# Recognition of a helical face on a DUF4326 domain

A surface that interleaves charged and nonpolar side chains poses a chemical problem: a partner must cover the hydrocarbon without stripping water from charges it cannot compensate. The site studied here, on a DUF4326 domain-containing protein from Cyanophyceae, was such a surface, mostly helical, with tryptophan and leucine among arginine, lysine and glutamate. All structures and binding effects were predicted by computation, and none was measured.

Target sequence: MNLQLMNGKVTGFVGKNKIYIGRENRRYQLAPSPLANPYVIGRDGNRTEIIAKYRLWLWHNIQHWQKTRELNPVIEELLNICERLSQGQSLIFTCWCSPKACHGEVLIRCVHWMMQQDFTS

Starting minibinder, 67 residues: GSEEEELAKYNTEGSREIRRELRREVEEYGVEELRNFLRATVDDEAERRMFEYFLRYLERELRRRRR

This is the structural model for those sequences.
């Protein structure tokens, strides 16, 4: 499984094997990702705190789906990513934040964790 | 430092919100599945210690309330 996180300013934000994971940016014509961090530095805490909140937010969306089987944009995107990786694709998450710590690092670990579970049945 | 000292650096409104969310998730989905997810997804040692401490605290608190 090959999944990387790269700054979109360096590698470009869009491409066949690139998945934008950030907020809306009209200058770069980027629609908001369902995987963007909904928590804002300052408003919702410091960088460390918003990343911790993001981790729990992902957990909640996954658990809610596992319990109810109610689809939402977050789990739909996660399951699609897992399926593409299981097919042997190499994917790049693109963000604005690298090399600073960001939600993309959590997301990569979350996808790896999901691939180890029975979500793909 | 001690576990109390580690928690002191998270004594903010954001940290209190994280504790409240942890409680909700533990009460709804249980502690063991959440612990496994956190172990797989946390890459910062201080953050890992914080989550482990909070989860143990919540487990003890919930046992006292239910017993």
């Amino acid at each position: 499984m090959n999944l990387q996180l790269m700054n979109g300013k360096v590698t470009g934000f869009v491409g066949k094997n690139k998945i934008y994971i950030g907020r809306e940016n009209r200058r770069y014509q980027l629609a908001p990702s369902p995987l963007a961090n909904p928590y804002v530095i300052g408003r919702d805490g410091n960088r460390t705190e918003i990343i911790a909140k993001y981790r729990l937010w992902l957990w909640h969306n996954i658990q809610h789906w596992q319990k109810t089987r109610e689809l939402n944009p977050v789990i739909e995107e996660l399951l699609n990513i897992c399926e593409r990786l299981s097919q042997g694709q190499s994917l790049i998450f693109t963000c604005w934040c690298s090399p600073k710590a960001c939600h993309g690092e959590v997301l990569i670990r979350c996808v790896h964790w999901m691939m180890q579970q029975d979500f793909t049945s | 430092g001690s576990e109390e000292e580690e928690l002191a650096k998270y004594n903010t409104e954001g940290s209190r919100e994280i504790r409240r969310e942890l409680r909700r998730e533990v009460e709804e989905y249980g502690v063991e599945e959440l612990r496994n997810f956190l172990r797989a997804t946390v890459d910062d040692e201080a953050e890992r210690r914080m989550f482990e401490y909070f989860l143990r605290y919540l487990e003890r608190e919930l046992r006292r309330r239910r017993r």

Each round made replacements in the binder and compared the result with the reference, the best design up to that point.

## The tryptophan and leucine surfaces

Round 1, Ala40→Asp + Val42→Phe, ranked worse than the starting design. Asp40 lay against target Trp113, as alanine had, while Phe42 kept the contact with target Arg55 and added a backbone hydrogen bond to target Arg109. Placing a carboxylate against an indole may have cost hydration, although the two replacements could not be separated.

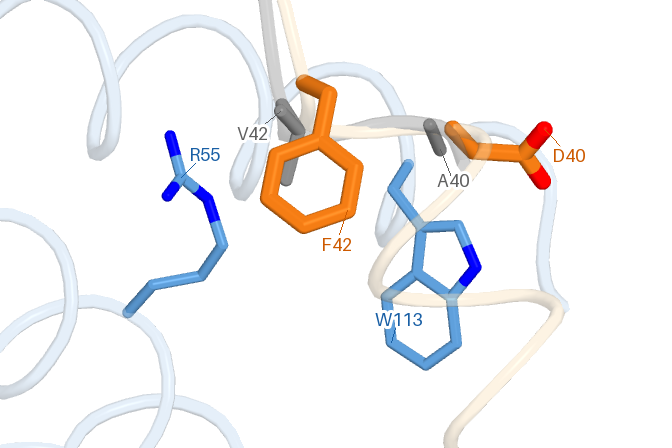
Val42→Phe and Ala40→Asp near target Arg55 and Trp113, with old side chains in gray, new ones in orange and target residues in blue. The close-ups each come from a single predicted structure, whose polar contacts are dashed; the text goes by what most predictions agree on, which may be fewer bonds.

In round 2, Glu21→Met + Glu33→Pro was predicted to strengthen binding, and both entered the reference. Met21, in the binder's second helix, extended the glutamate's contact with target Leu56 to Lys53. Pro33, in the third helix, stayed against target Trp59. Both exchanged an acid for a nonpolar group on a largely nonpolar surface, a plausible source of their joint benefit.

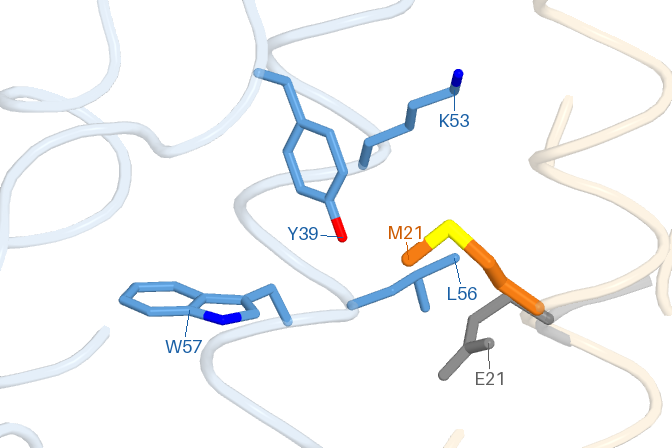
Glu21→Met with target Tyr39, Lys53, Leu56 and Trp57.

Glu28→Asp + Ala40→Lys left the ranking about the same in round 3, and neither was kept. The shorter Asp28 lost a salt bridge to target Lys67. Lys40 still met target Trp113 but gave up a backbone hydrogen bond to target Arg109. Neither polar link appeared essential.

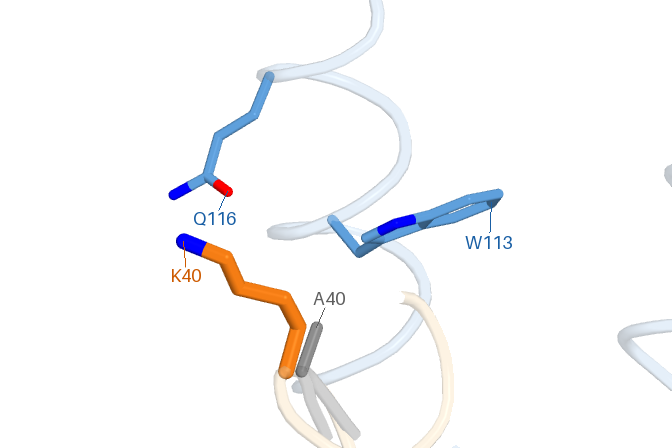
Ala40→Lys beside target Trp113 and Gln116.

## The binder's fourth helix

Round 4 introduced Glu47→Gly + Phe51→Tyr, with no appreciable change in predicted binding, so the reference stood. Glycine surrendered a salt bridge to target Arg55 and contact with target Ala52. Tyr51 left the target's Ala52 and Leu56 and hydrogen-bonded to Arg55, perhaps compensating for the missing acid.

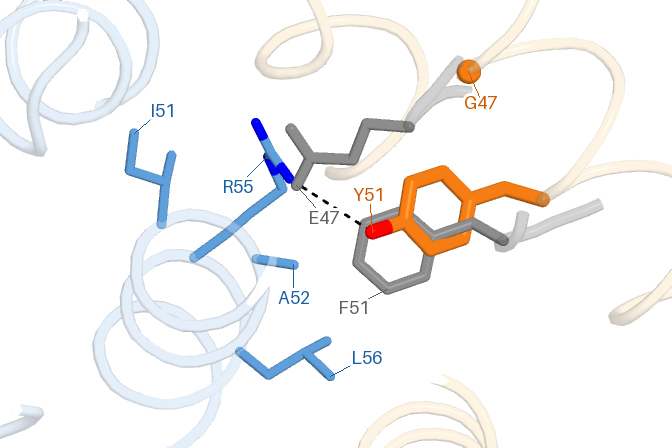
Phe51→Tyr and Glu47→Gly with target Ile51, Ala52, Arg55 and Leu56.

With Asp43→Trp + Phe51→Trp, round 5 also ranked level with the reference and was set aside. Trp43 retained the loop's contact with target Arg109 while removing a like charge near target Glu105. Trp51 covered target Ala52 and Leu56 as phenylalanine had, so the larger ring found no new partner.

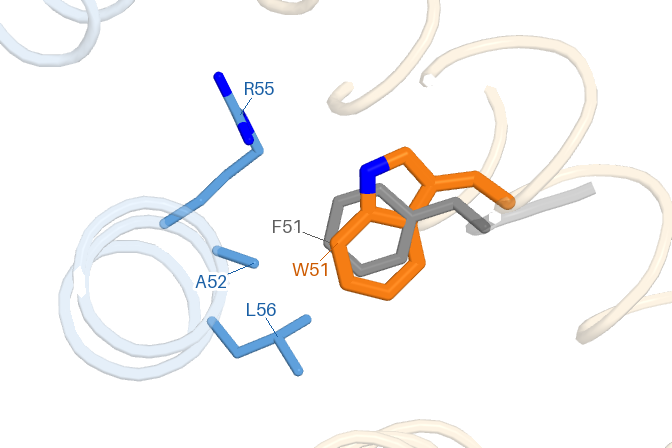
Phe51→Trp near target Ala52, Arg55 and Leu56.

In round 6, Glu47→Leu + Phe51→Arg made the modelled interface deteriorate sharply and was rejected. Leu47 only grazed target Thr48 and Arg55, and Arg51 found no lasting partner. The salt bridge and the cover over target Ala52 and Leu56 vanished together, as in round 4, but now without a substitute hydrogen bond. A new positive charge near target Arg55 may have compounded the loss.

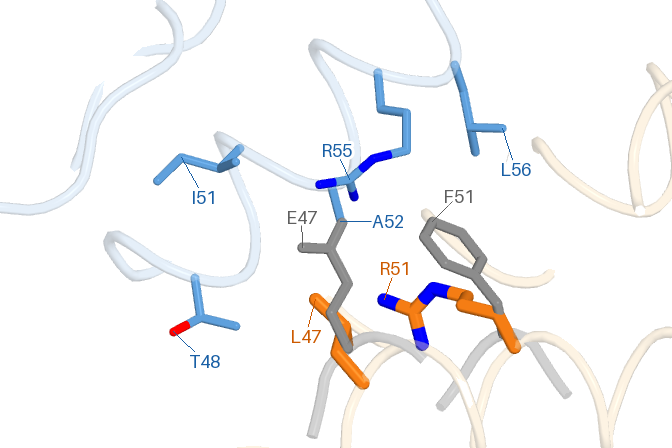
Glu47→Leu and Phe51→Arg with target Thr48, Ile51, Ala52, Arg55 and Leu56.

## Around target Arg55 and Glu49

Round 7 combined Gly14→Arg + Ala40→Asp + Thr41→Asp + Glu47→Ile, which was predicted to weaken binding and was dropped. Arg14 reached well beyond glycine, touching the target's Asp44, Gly45 and Glu49 and hydrogen-bonding to its Arg43 backbone. However, both aspartates lost backbone hydrogen bonds to target Arg109, Asp41 lost another to target Arg55, and Ile47 could not maintain the salt bridge. These losses probably outweighed the gain.

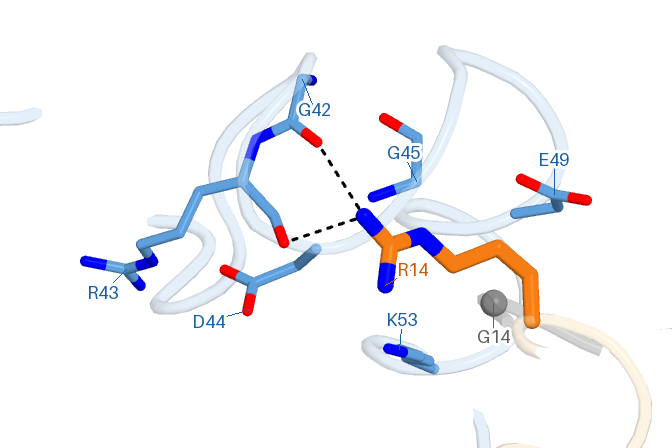
Gly14→Arg with target Gly42, Arg43, Asp44, Gly45, Glu49 and Lys53.

Thr12→Asn + Phe37→Asp + Leu38→Glu + Glu47→Tyr ranked far worse in round 8 and was discarded. The variant could not be placed reliably on the target, so its contacts were unknown. In the reference, Phe37 had spanned target Arg55, Trp59, Cys110 and Trp113, Leu38 and Glu47 had engaged Arg55, and Thr12 had hydrogen-bonded to target Glu49. Exchanging that central ring for an acid was a likely contributor, though not an isolated one.

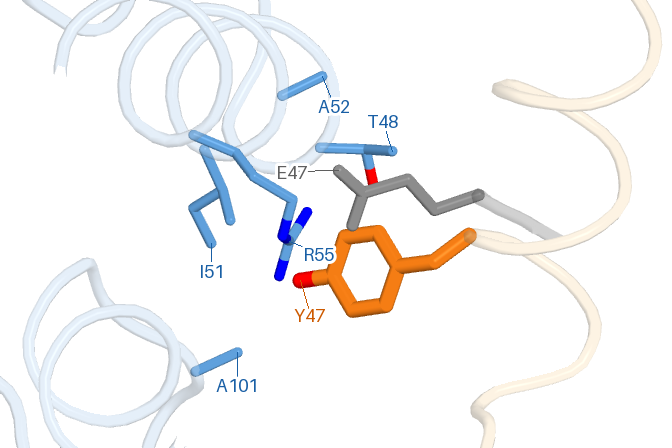
Glu47→Tyr, with the variant laid onto the earlier design's pose, near target Thr48, Ile51, Ala52, Arg55 and Ala101.

Round 9, Pro33→Leu + Leu38→Ile, was expected to bind about as well as the reference, which was retained. Leu33 reached target Trp113 as well as Trp59, whereas Ile38 withdrew from target Arg55. Proline's ring was therefore apparently not required at position 33.

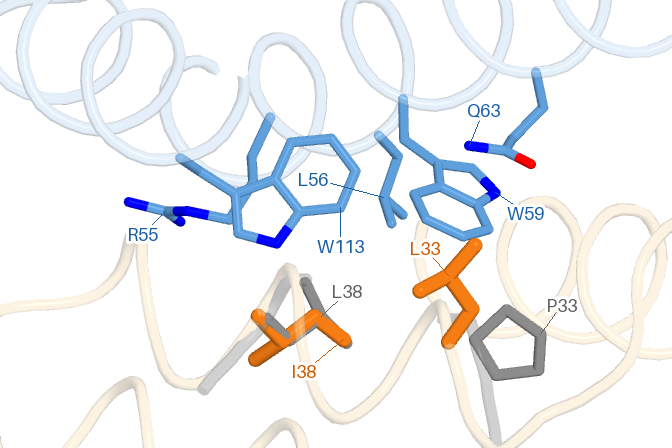
Pro33→Leu and Leu38→Ile with target Arg55, Leu56, Trp59, Gln63 and Trp113.

In round 10, Thr12→Ser + Ser15→Ala + Arg20→Glu + Arg49→Glu improved the modelled interface, and all four were carried forward. Ser12 preserved the hydrogen bond to target Glu49, while Ala15 lost the one serine had made. Binder positions 20 and 49 remained clear of the target. The contacts did not explain the gain; a more negative binder may have suited the site's basic residues.

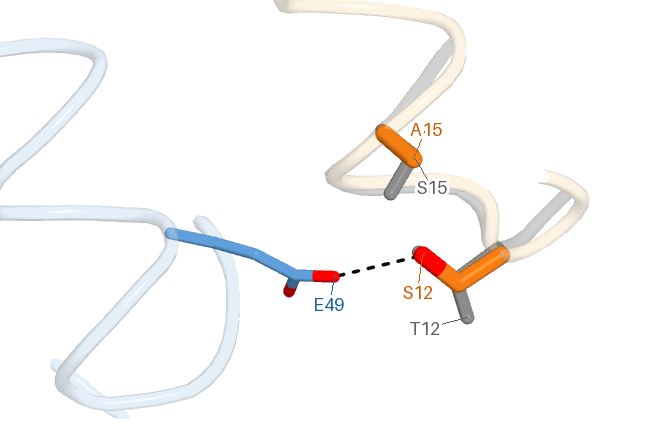
Thr12→Ser and Ser15→Ala beside target Glu49.

Round 11 brought Phe37→Ile + Glu47→Trp, which was expected to be a much weaker binder and was not adopted. Ile37 still touched the target's Trp59 and Trp113 but no longer its Arg55 or Cys110. Trp47 rested on target Thr48 and Ala52 without a salt bridge, and binder Thr41 lost its backbone hydrogen bond to target Arg55. That arginine was thus deserted from several sides, which probably explained much of the decline.

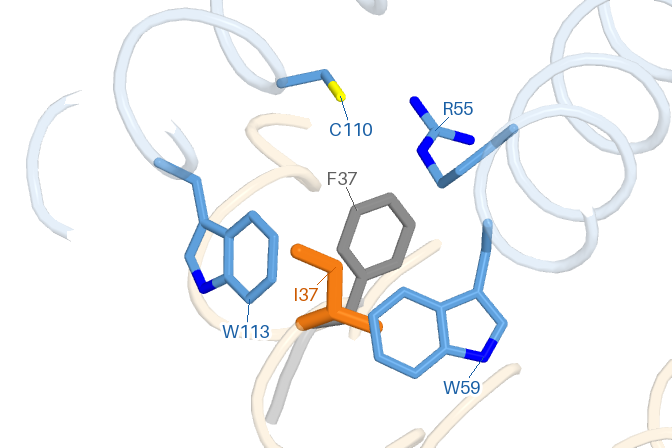
Phe37→Ile among target Arg55, Trp59, Cys110 and Trp113.

## The binder's second helix and its neighbours

Ile18→Val + Val31→Leu ranked better in round 12, giving a new reference. Valine covered target Glu49, Ala52 and Lys53 just as isoleucine had, and position 31 stayed outside the interface. Binder Glu47 gained contact with target Ile51, while other contacts lapsed. A subtle reseating, or leucine's greater helix propensity, may have helped, but the contacts gave no clear cause.

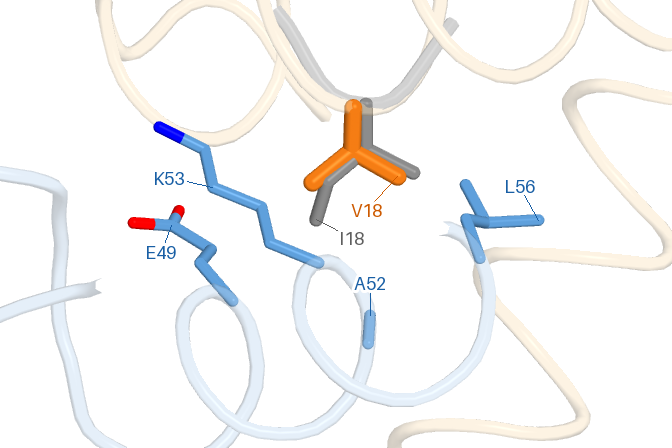
Ile18→Val with target Glu49, Ala52, Lys53 and Leu56.

Round 13, Val18→Ala + Asp44→Glu, made little difference to predicted binding and was not kept. Ala18 retained only target Lys53, and binder residue 44 remained peripheral. New contacts, from binder Ala15 to target Glu49 and binder Met50 to target Thr48, may have offset the smaller side chain.

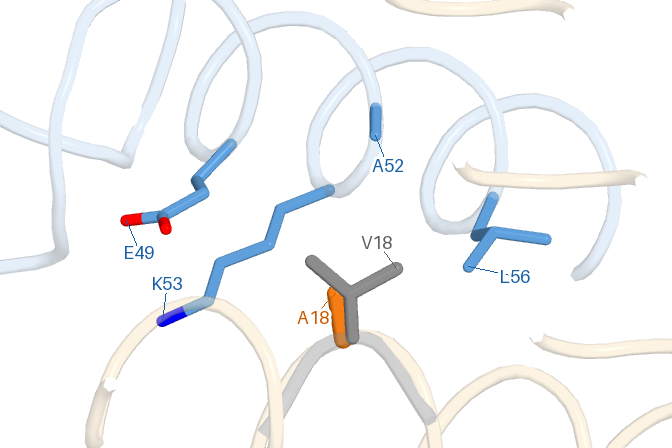
Val18→Ala with target Glu49, Ala52, Lys53 and Leu56.

The modelled interface held steady with Tyr29→Met + Ala40→Gln in round 14, leaving the reference in place. Methionine lay along target Gln63 and Lys67 as tyrosine had, suggesting that aromaticity was dispensable there. Gln40 kept the backbone hydrogen bond to target Arg109 and added contact with target Trp113.

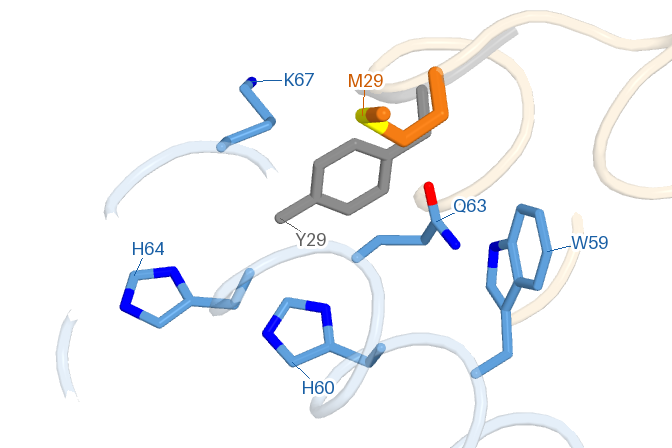
Tyr29→Met near target Trp59, His60, Gln63, His64 and Lys67.

In round 15, Val18→Pro + Leu34→Phe was predicted to weaken binding and was rejected. Phe34 broadened leucine's contact with target Trp59 to include Arg55 and Leu56. Pro18 touched only target Lys53, and hydrogen bonds from binder Ser12 to target Glu49 and binder Glu25 to target Trp59 disappeared. Since Ala18 had been tolerated with the same reduced contact, helix distortion by proline or crowding by phenylalanine seemed likelier causes.

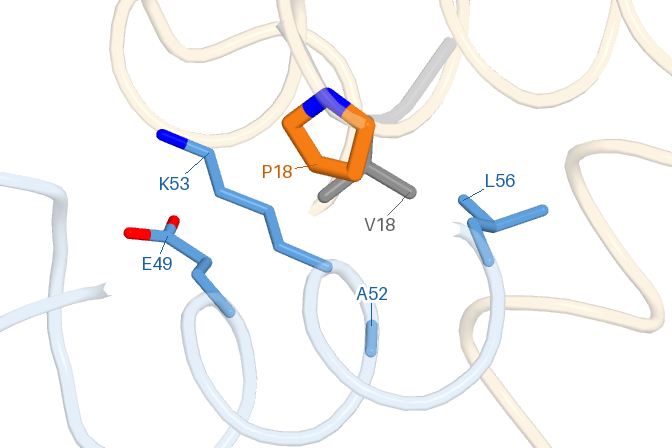
Val18→Pro with target Glu49, Ala52, Lys53 and Leu56.

## The rim and target Ala52

Round 16, Glu28→Leu + Phe51→Met, ranked about even, and the reference was unchanged. Position 28 exchanged a glancing contact with target Lys67 for one with target His60. Met51 covered target Ala52 and Leu56, suggesting that a flexible nonpolar chain could stand in for the ring.

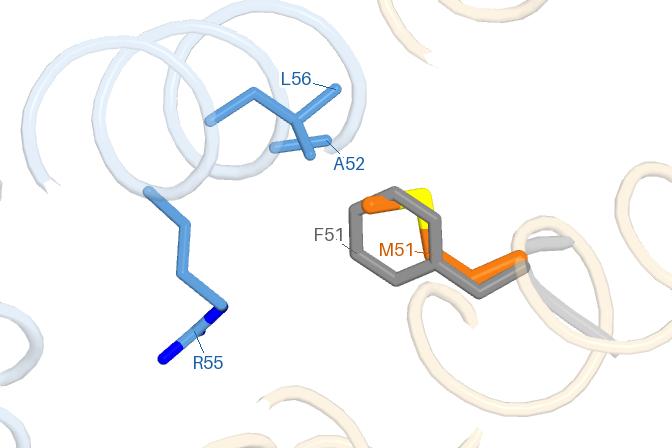
Phe51→Met beside target Ala52, Arg55 and Leu56.

For Gly14→Glu + Phe51→Leu, in round 17, predicted binding was essentially unaltered, and neither was adopted. Glu14 settled against target Asp44 and Gly45, which glycine had only brushed, while Leu51 kept just a slight contact with target Ala52. Gain and loss may have cancelled, or both may have been minor.

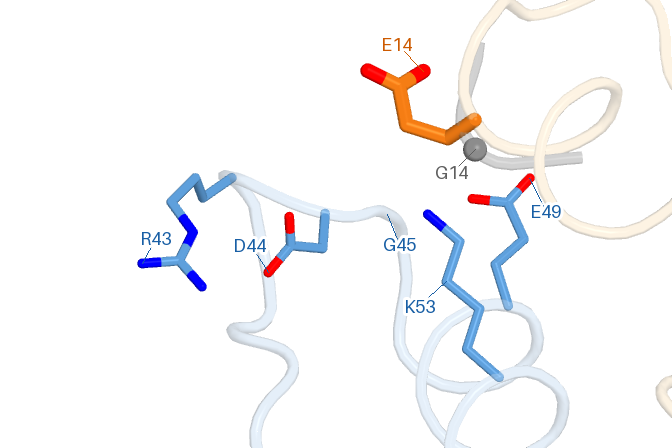
Gly14→Glu with target Arg43, Asp44, Gly45, Glu49 and Lys53.

## What the site asked of a binder

The best design was that of round 12, which ranked far better than the start and had a confidently modelled interface. It carried Thr12→Ser + Ser15→Ala + Ile18→Val + Arg20→Glu + Glu21→Met + Val31→Leu + Glu33→Pro + Arg49→Glu.

Final sequence: GSEEEELAKYNSEGAREVREMLRREVEEYGLEPLRNFLRATVDDEAEREMFEYFLRYLERELRRRRR

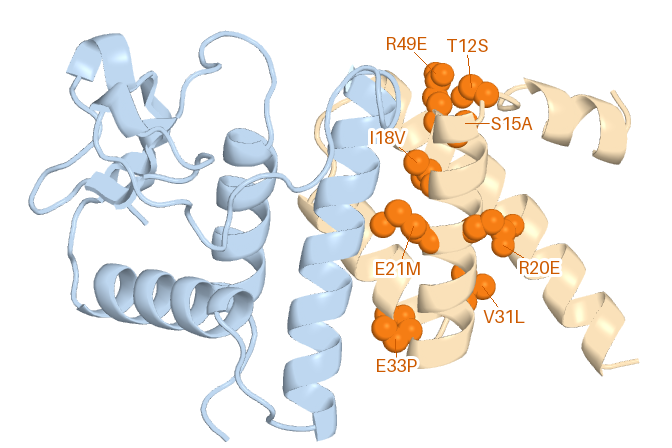
The final complex, with the target in pale blue, the binder in pale orange and side chains differing from the start as orange spheres.

Because replacements always came in groups, preferences at single positions remained inferences. The predictions favored a nonpolar centre: binder Phe37 among target Arg55, Trp59, Cys110 and Trp113, Met21 and Leu22 over target Leu56, Pro33 or Leu33 with Leu34 on target Trp59, and a compact Val18 against target Ala52. Around it, they favored polar partners: binder Glu47 and the Thr41 backbone for target Arg55, Ser12 for target Glu49, Glu17 for target Lys53, and Glu25 for target Trp59 and His60. Binder position 51 accepted various aromatic and aliphatic side chains, and position 28 was permissive.

The predictions disfavored designs that replaced binder Phe37, put aspartate at 40 or 41, arginine at 51 or proline at 18, or substituted a bulky hydrophobic residue for Glu47. Above all, they favored keeping target Arg55 supplied with both nonpolar cover and a polar partner.